# Shaping a minibinder against TsaE

A phenylalanine on a loop of TsaE, a tRNA threonylcarbamoyladenosine biosynthesis protein, offers its ring to a 65-residue minibinder. Nearby lie a target strand and a helical patch rich in acidic residues.

Target sequence: MVKETFNAKETFEAGYEMGKKALPGQIYCLNGDLGVGKTVFTQGFAKGLGIEEPVNSPTFTIIQEYHEGRLPLYHFDVYRIGDVEEMDELGYEEYFYSDGVCLIEWSTLIQEIIPDNAIEIVIEKNLEKGFDYRKITIGQEAV

Starting binder: GPREEAERTRRVRDMLVRRIAAEVEPMPGGPEILAVVRRSLRAPRSRREVVRTASELQREIVALR

Folding the sequences together gives this model.
């Protein structure tokens, strides 16, 4: 599925719609360059789950847990990991195979542990279509 | 078993302490903040509780910046 957005509010709303539809045990992989709008999308996603508390990327602890909404949200940012072994130390399996929802930024850095049924979300700029334009591509991996 | 879980808990605690230390060291009062972090992360009895506590600590540290 492809969605086009033309400002931050629309990108937030795209995240919101996905958070409302999120199901127990789903894993979402959110990829895109730095500054593309992953934070805005993530804030929408969390709001769609019913999370009102501030949501920020877990830049130095790798994972942030949110239990305020209708499902637990396990927000990962793996940009700074040195080795996939750090995910093992964290106990990533207890999150990935839980009844909560995982949202993983920079998942290509840990591709070898991403389940085949994870849902990939790619956010891209296109300056020919405007400074605030985003193309959001949402795919599903076959099991 | 229980011994392997305890060892995983120690490893994740040590990793998260190192990561948090790197972020708080340059802050005003860094050594005092880190002392609180170390005490807070020693109390949890499971890997999952350590991770949750570290998540809460990160939120508090970010709010101080």
């Amino acid at each position: 599925m492809v969605k086009e957005t033309f400002n931050a509010k629309e990108t937030f709303e795209a995240g919101y719609e996905m958070g409302k539809k999120a199901l127990p045990g789903q894993i979402y992989c959110l990829n895109g360059d730095l500054g593309v709008g992953k934070t805005v999308f993530t804030q929408g996603f969390a709001k769609g789950l019913g999370i009102e508390e501030p949501v920020n990327s877990p830049t130095f602890t790798i994972i942030q847990e949110y239990h305020e909404g209708r499902l637990p949200l396990y927000h990962f940012d793996v940009y700074r990991i040195g080795d996939v072994e750090e995910m093992d130390e964290l106990g990533y399996e207890e999150y990935f195979y839980s009844d909560g929802v995982c949202l993983i930024e920079w998942s290509t850095l840990i591709q070898e542990i991403i389940p085949d049924n994870a849902i990939e979300i790619v956010i891209e700029k296109n300056l020919e279509k405007g400074f605030d334009y985003r193309k959001i591509t949402i795919g599903q991996e076959a099991v | 078993g229980p011994r392997e879980e305890a060892e995983r808990t120690r490893r994740v605690r040590d990793m998260l302490v190192r990561r948090i230390a790197a972020e708080v060291e340059p802050m005003p009062g860094g050594p005092e903040i880190l002392a609180v972090v170390r005490r807070s992360l020693r109390a949890p009895r499971s890997r999952r509780e350590v991770v949750r506590t570290a998540s809460e600590l990160q939120r508090e540290i970010v709010a101080l910046r």

The binder's first and third helices meet around that ring, the target's Phe60. Every structure and binding verdict here comes from computation, with none from experiment. Each mutant makes one swap in the baseline, the best design so far.

## A54H

The binder's Ala54 only grazes the target's Thr61. With A54H, would the binder hold on more firmly?

No, less firmly, the prediction says. Histidine rests against Thr61, but the binder's Leu16 loses that residue and its Ile20 loses Phe60. The larger ring may crowd its neighbours out.

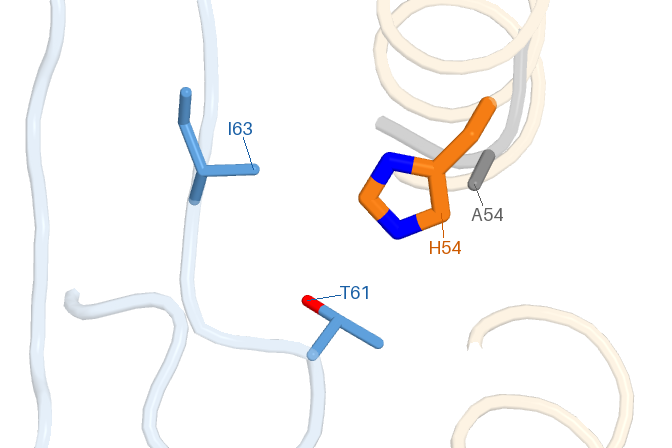
A54H near the target's Thr61 and Ile63, with the old side chain gray, the new one orange and target residues blue. In every panel, a dashed line is a polar contact in that particular model; the text follows the consensus of the predictions, so the two can differ.

## R47H

The binder's Arg47 lies against the target's Leu90 and Gly91 and forms a salt bridge with Glu94. What happens to binding with R47H?

It is predicted to stay level, so arginine remains. Histidine keeps Leu90 and hydrogen-bonds to the target's Glu89 backbone, perhaps offsetting the lost salt bridge.

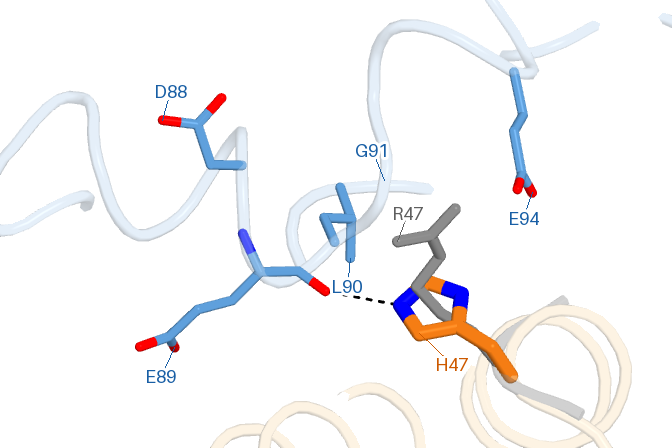
R47H beside the target's Glu89, Leu90 and Glu94.

## S55V

The binder's Ser55 sits against the target's Gln64, hydrogen-bonding to it and to the Glu65 backbone. Does S55V undermine the baseline?

Yes, in the model it does. Valine still touches Gln64 but makes neither bond. A branched, nonpolar side chain probably suits this polar stretch of strand poorly.

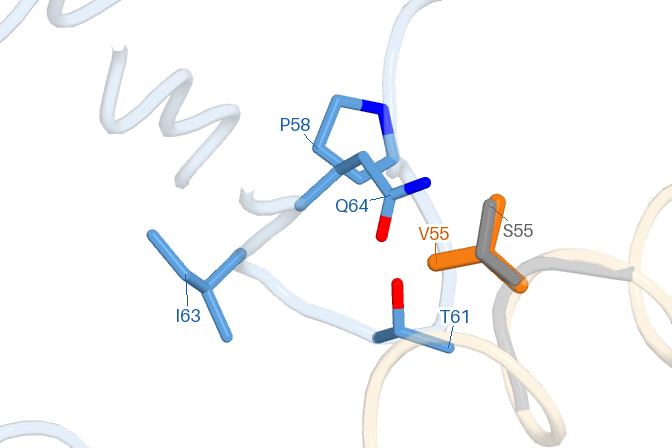
S55V near the target's Ile63 and Gln64, with the old binder laid onto the new pose.

## E56L

The binder's Glu56 has no lasting contact with the target. Would E56L give a firmer hold?

No, the predicted hold is about as before, and the swap is dropped. Leucine merely brushes the target's Gln64, so this position seems peripheral.

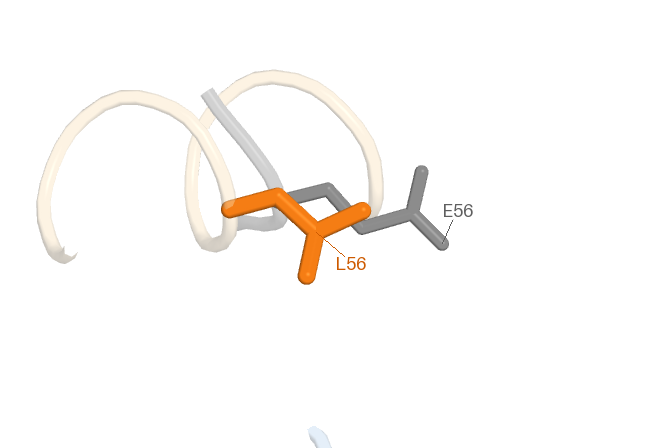
E56L, with no target residue close enough to draw.

## Q58H

The binder's Gln58 nestles against the target's Pro58, Phe60 and Thr61, with hydrogen bonds to Phe60, Thr61 and Gln64. How does binding respond to Q58H?

Predicted binding improves, and this mutant becomes the baseline. Histidine touches the same loop residues without those hydrogen bonds. Its flat ring may fit the loop well, though the contacts alone do not explain the gain.

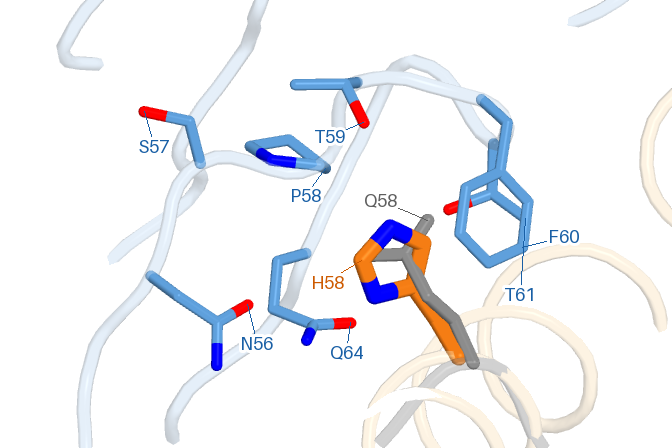
Q58H among the target's Pro58, Phe60, Thr61 and Gln64.

## R52Q

The binder's Arg52 stretches along the target's Glu65 and His67. Does R52Q undercut the baseline?

Yes, predicted binding weakens. Glutamine hardly reaches Glu65 and loses His67. Arginine's length and its positive charge beside a glutamate probably both help.

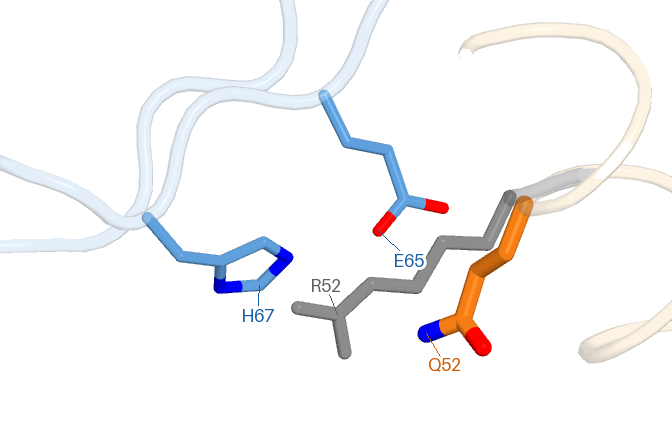
R52Q facing the target's Glu65 and His67.

## H58E

The binder's His58 rests on the target's Pro58, Phe60 and Thr61. Would the binder grip more firmly with H58E?

No, about as firmly in the model, so histidine stays. Glutamate keeps those contacts and hydrogen-bonds to the target's Thr59, Thr61 and Gln64. The cost of stripping water from a charged group may cancel the benefit.

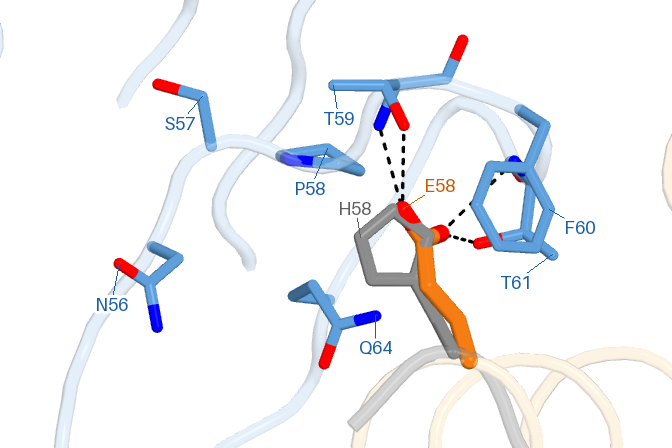
H58E beside the target's Thr59, Phe60, Thr61 and Gln64.

## V12I

The binder's Val12 touches the target's Glu89 and Leu90. What becomes of binding with V12I?

It is predicted to deteriorate sharply. Isoleucine keeps only Leu90, and the binder's Arg47 loses its contacts with Asp88, Leu90 and Gly91, despite new salt bridges elsewhere. Even one extra carbon seems too much here.

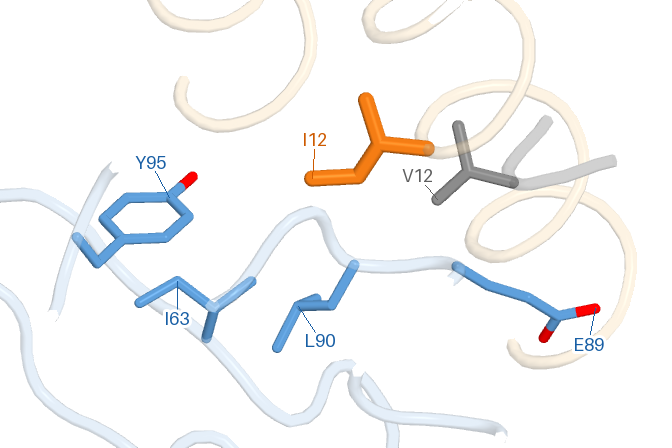
V12I near the target's Glu89 and Leu90.

## L16H

The binder's Leu16 leans on the target's Thr61. Does L16H undermine what the baseline does well?

Yes, severely, according to the prediction. Histidine still meets Thr61, but the binder's Val12 and Arg47 both lose the target's Leu90. A rigid, polar ring may disturb a cluster that needs a greasy side chain.

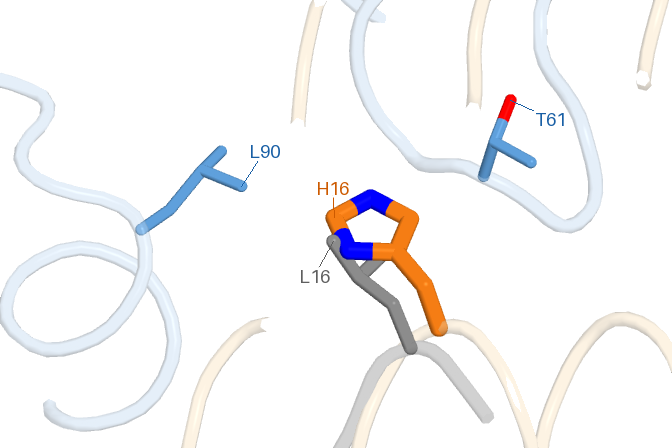
L16H with the target's Thr61 and Leu90.

## S55T

The binder's Ser55 hydrogen-bonds to the target's Gln64 and the Glu65 backbone. Had it carried S55T, would the binder hold more firmly?

No, the computed hold is far weaker. Threonine keeps the Glu65 bond but loses the one to Gln64, and the binder's Arg47 and Arg52 shed contacts. Valine and threonine both branch close to the backbone, which suggests this spot lacks room for a branch.

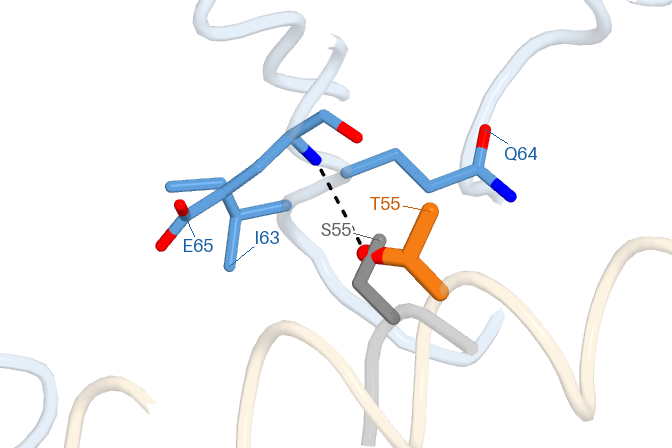
S55T against the target's Ile63, Gln64 and Glu65.

## R19Q

The binder's Arg19 lies across the target's Phe60 and Ile62 and forms a salt bridge with Glu86. What does R19Q do to binding?

Predicted binding deteriorates. Glutamine only skims the target's Phe60 and Arg80. Shorter and uncharged, it apparently cannot both cover the hydrophobic residues and reach the acid.

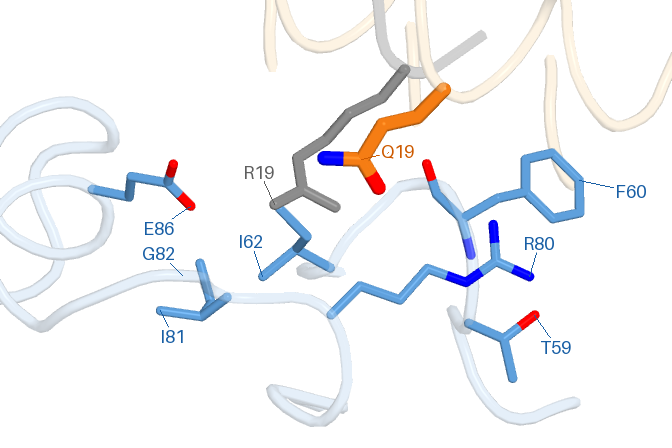
R19Q near the target's Phe60, Ile62, Arg80 and Glu86.

## V12A

The binder's Val12 still meets the target's Glu89 and Leu90. Does V12A undermine the baseline?

No, it builds on it in the prediction, and the swap is kept. Alanine only grazes Glu89, but the binder's Met15 now reaches that residue and its Leu16 reaches Leu90, while some loop contacts lapse. Together with the isoleucine result, this suggests that less bulk lets the helix settle against the target.

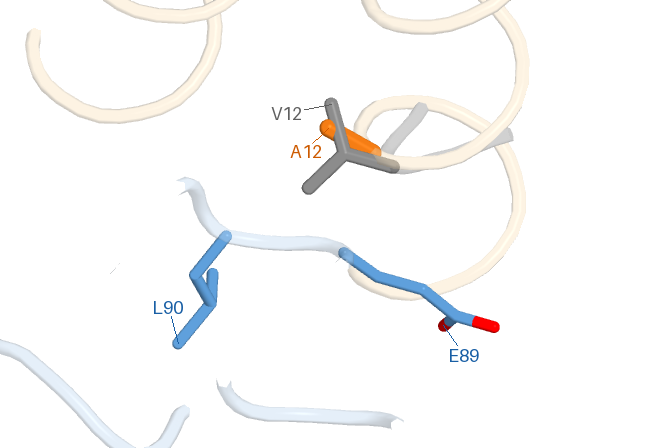
V12A opposite the target's Glu89 and Leu90.

## R47Y

The binder's Arg47 hydrogen-bonds to the target's Asp88 backbone, covers Leu90 and Gly91, and pairs with Glu94. Would R47Y make the hold firmer?

No, the prediction is far poorer. The mutant cannot be placed reliably on the target, so its contacts are unknown. Tyrosine may be too bulky for a spot that tolerated the smaller histidine.

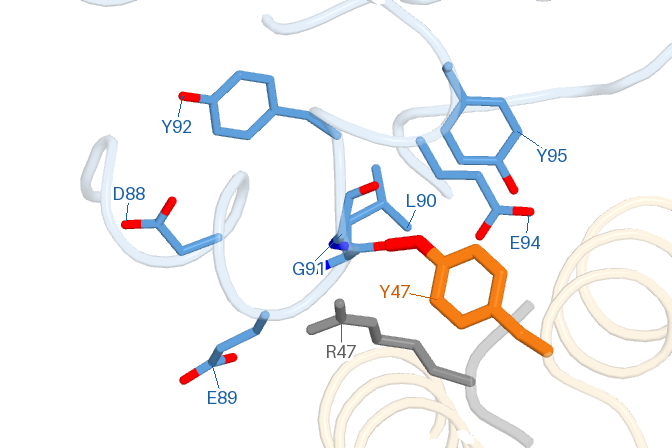
R47Y near the target's Asp88, Leu90, Gly91 and Glu94.

## E23Y

The binder's Glu23 touches the target's Phe60. How does binding fare with E23Y?

It is expected to deteriorate. Tyrosine also touches Phe60 but finds no new partner. It cannot form the salt bridge to the target's Arg80 seen in earlier models, although the current baseline lacks that bridge too, leaving the cause uncertain.

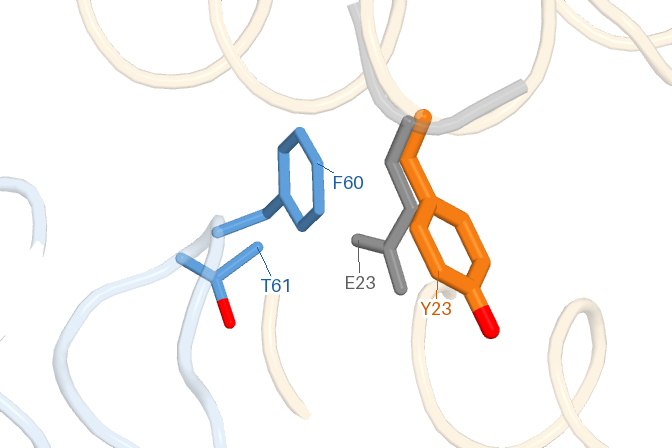
E23Y beside the target's Phe60 and Thr61.

## R59K

The binder's Arg59 forms a salt bridge with the target's Glu53 and a hydrogen bond to the Glu65 backbone. Does R59K erode the baseline's hold?

No, it strengthens the predicted hold and becomes the baseline. Lysine keeps both links and also lies along the target's Gln64 and Tyr66, while the binder's Glu23 regains Arg80. The slimmer side chain may fit the strand better with the same charge.

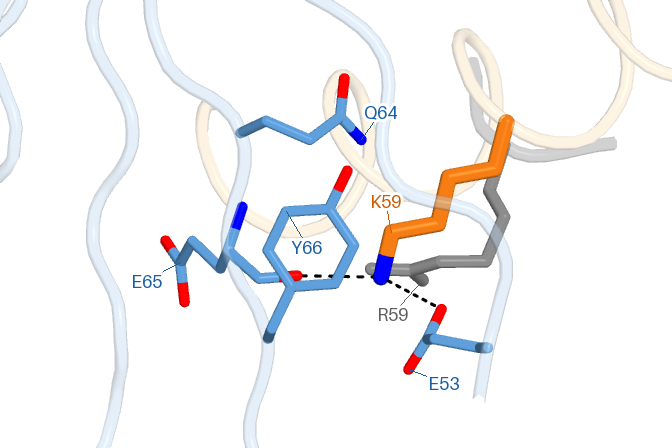
R59K with the target's Glu53, Gln64, Glu65 and Tyr66.

## K59I

The binder's Lys59 engages the target's Glu53, Gln64, Glu65 and Tyr66. With K59I, would the binder hold on more firmly?

No, less firmly in the model, so lysine stays. Isoleucine retains only Gln64, probably because it lacks the reach and charge that lysine and arginine share.

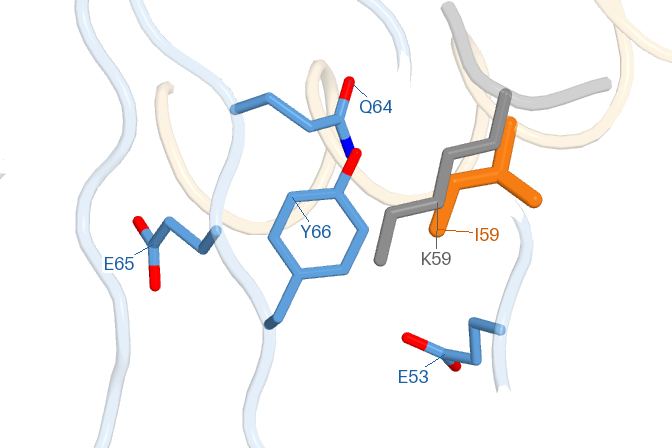
K59I near the target's Glu53, Gln64, Glu65 and Tyr66.

## R47F

The binder's Arg47 still spans the target's Asp88, Leu90, Gly91 and Glu94. What happens to binding with R47F?

Predicted binding falls steeply, and arginine is retained. Phenylalanine touches the target's Glu89, Leu90 and Gly91 but makes no hydrogen bond or salt bridge. With the histidine and tyrosine results, this suggests the spot needs a polar group and resists large rings.

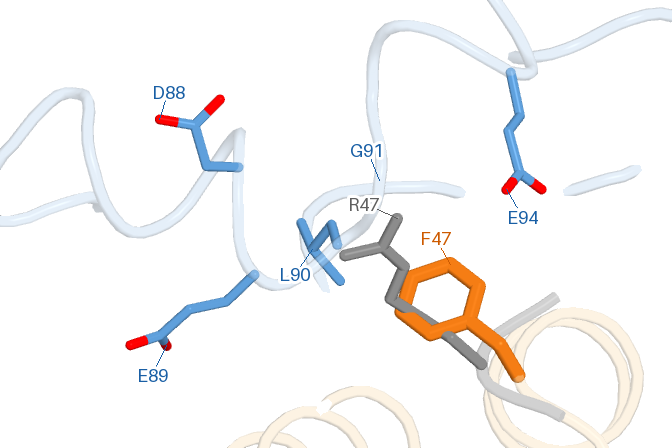
R47F among the target's Glu89, Leu90, Gly91 and Glu94.

## What does TsaE want from a binder?

The best design carries Q58H, V12A and R59K. It is predicted to bind far better than the start, with a confidently modelled interface.

Final binder: GPREEAERTRRARDMLVRRIAAEVEPMPGGPEILAVVRRSLRAPRSRREVVRTASELHKEIVALR

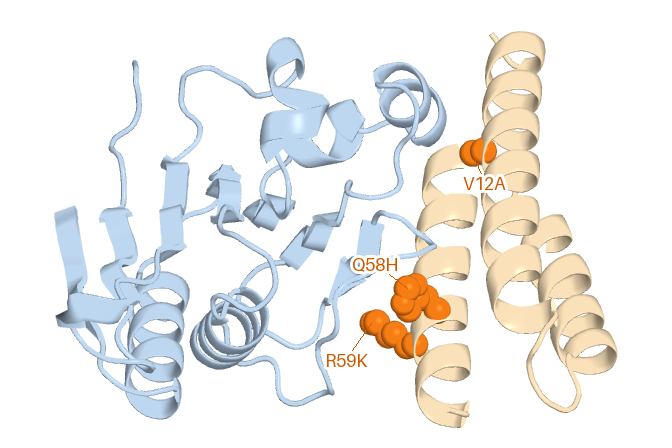
The final complex, with the target pale blue, the binder pale orange and the changed side chains as orange spheres.

Around the target's Phe60 and Thr61, the predictions favor leucine at binder position 16, glutamate at 23, and histidine or glutamate at 58. The binder's Ile20 and Ile61 also cover the ring, though neither is varied.

Toward the target's acids, they favor long, positive side chains on the binder: Arg19 for Glu86, Arg47 for Glu94 (histidine is tolerated), Arg52 for Glu65 and Lys59 for Glu53. The binder's untested Arg48 also pairs with Glu65.

Where the proteins come close, they favor small residues: alanine at binder positions 12 and 54, and serine at 55. They count against extra bulk in those places, large aromatic rings at 23 or 47, histidine at 16, and shorter, neutral replacements at 19, 52 or 59.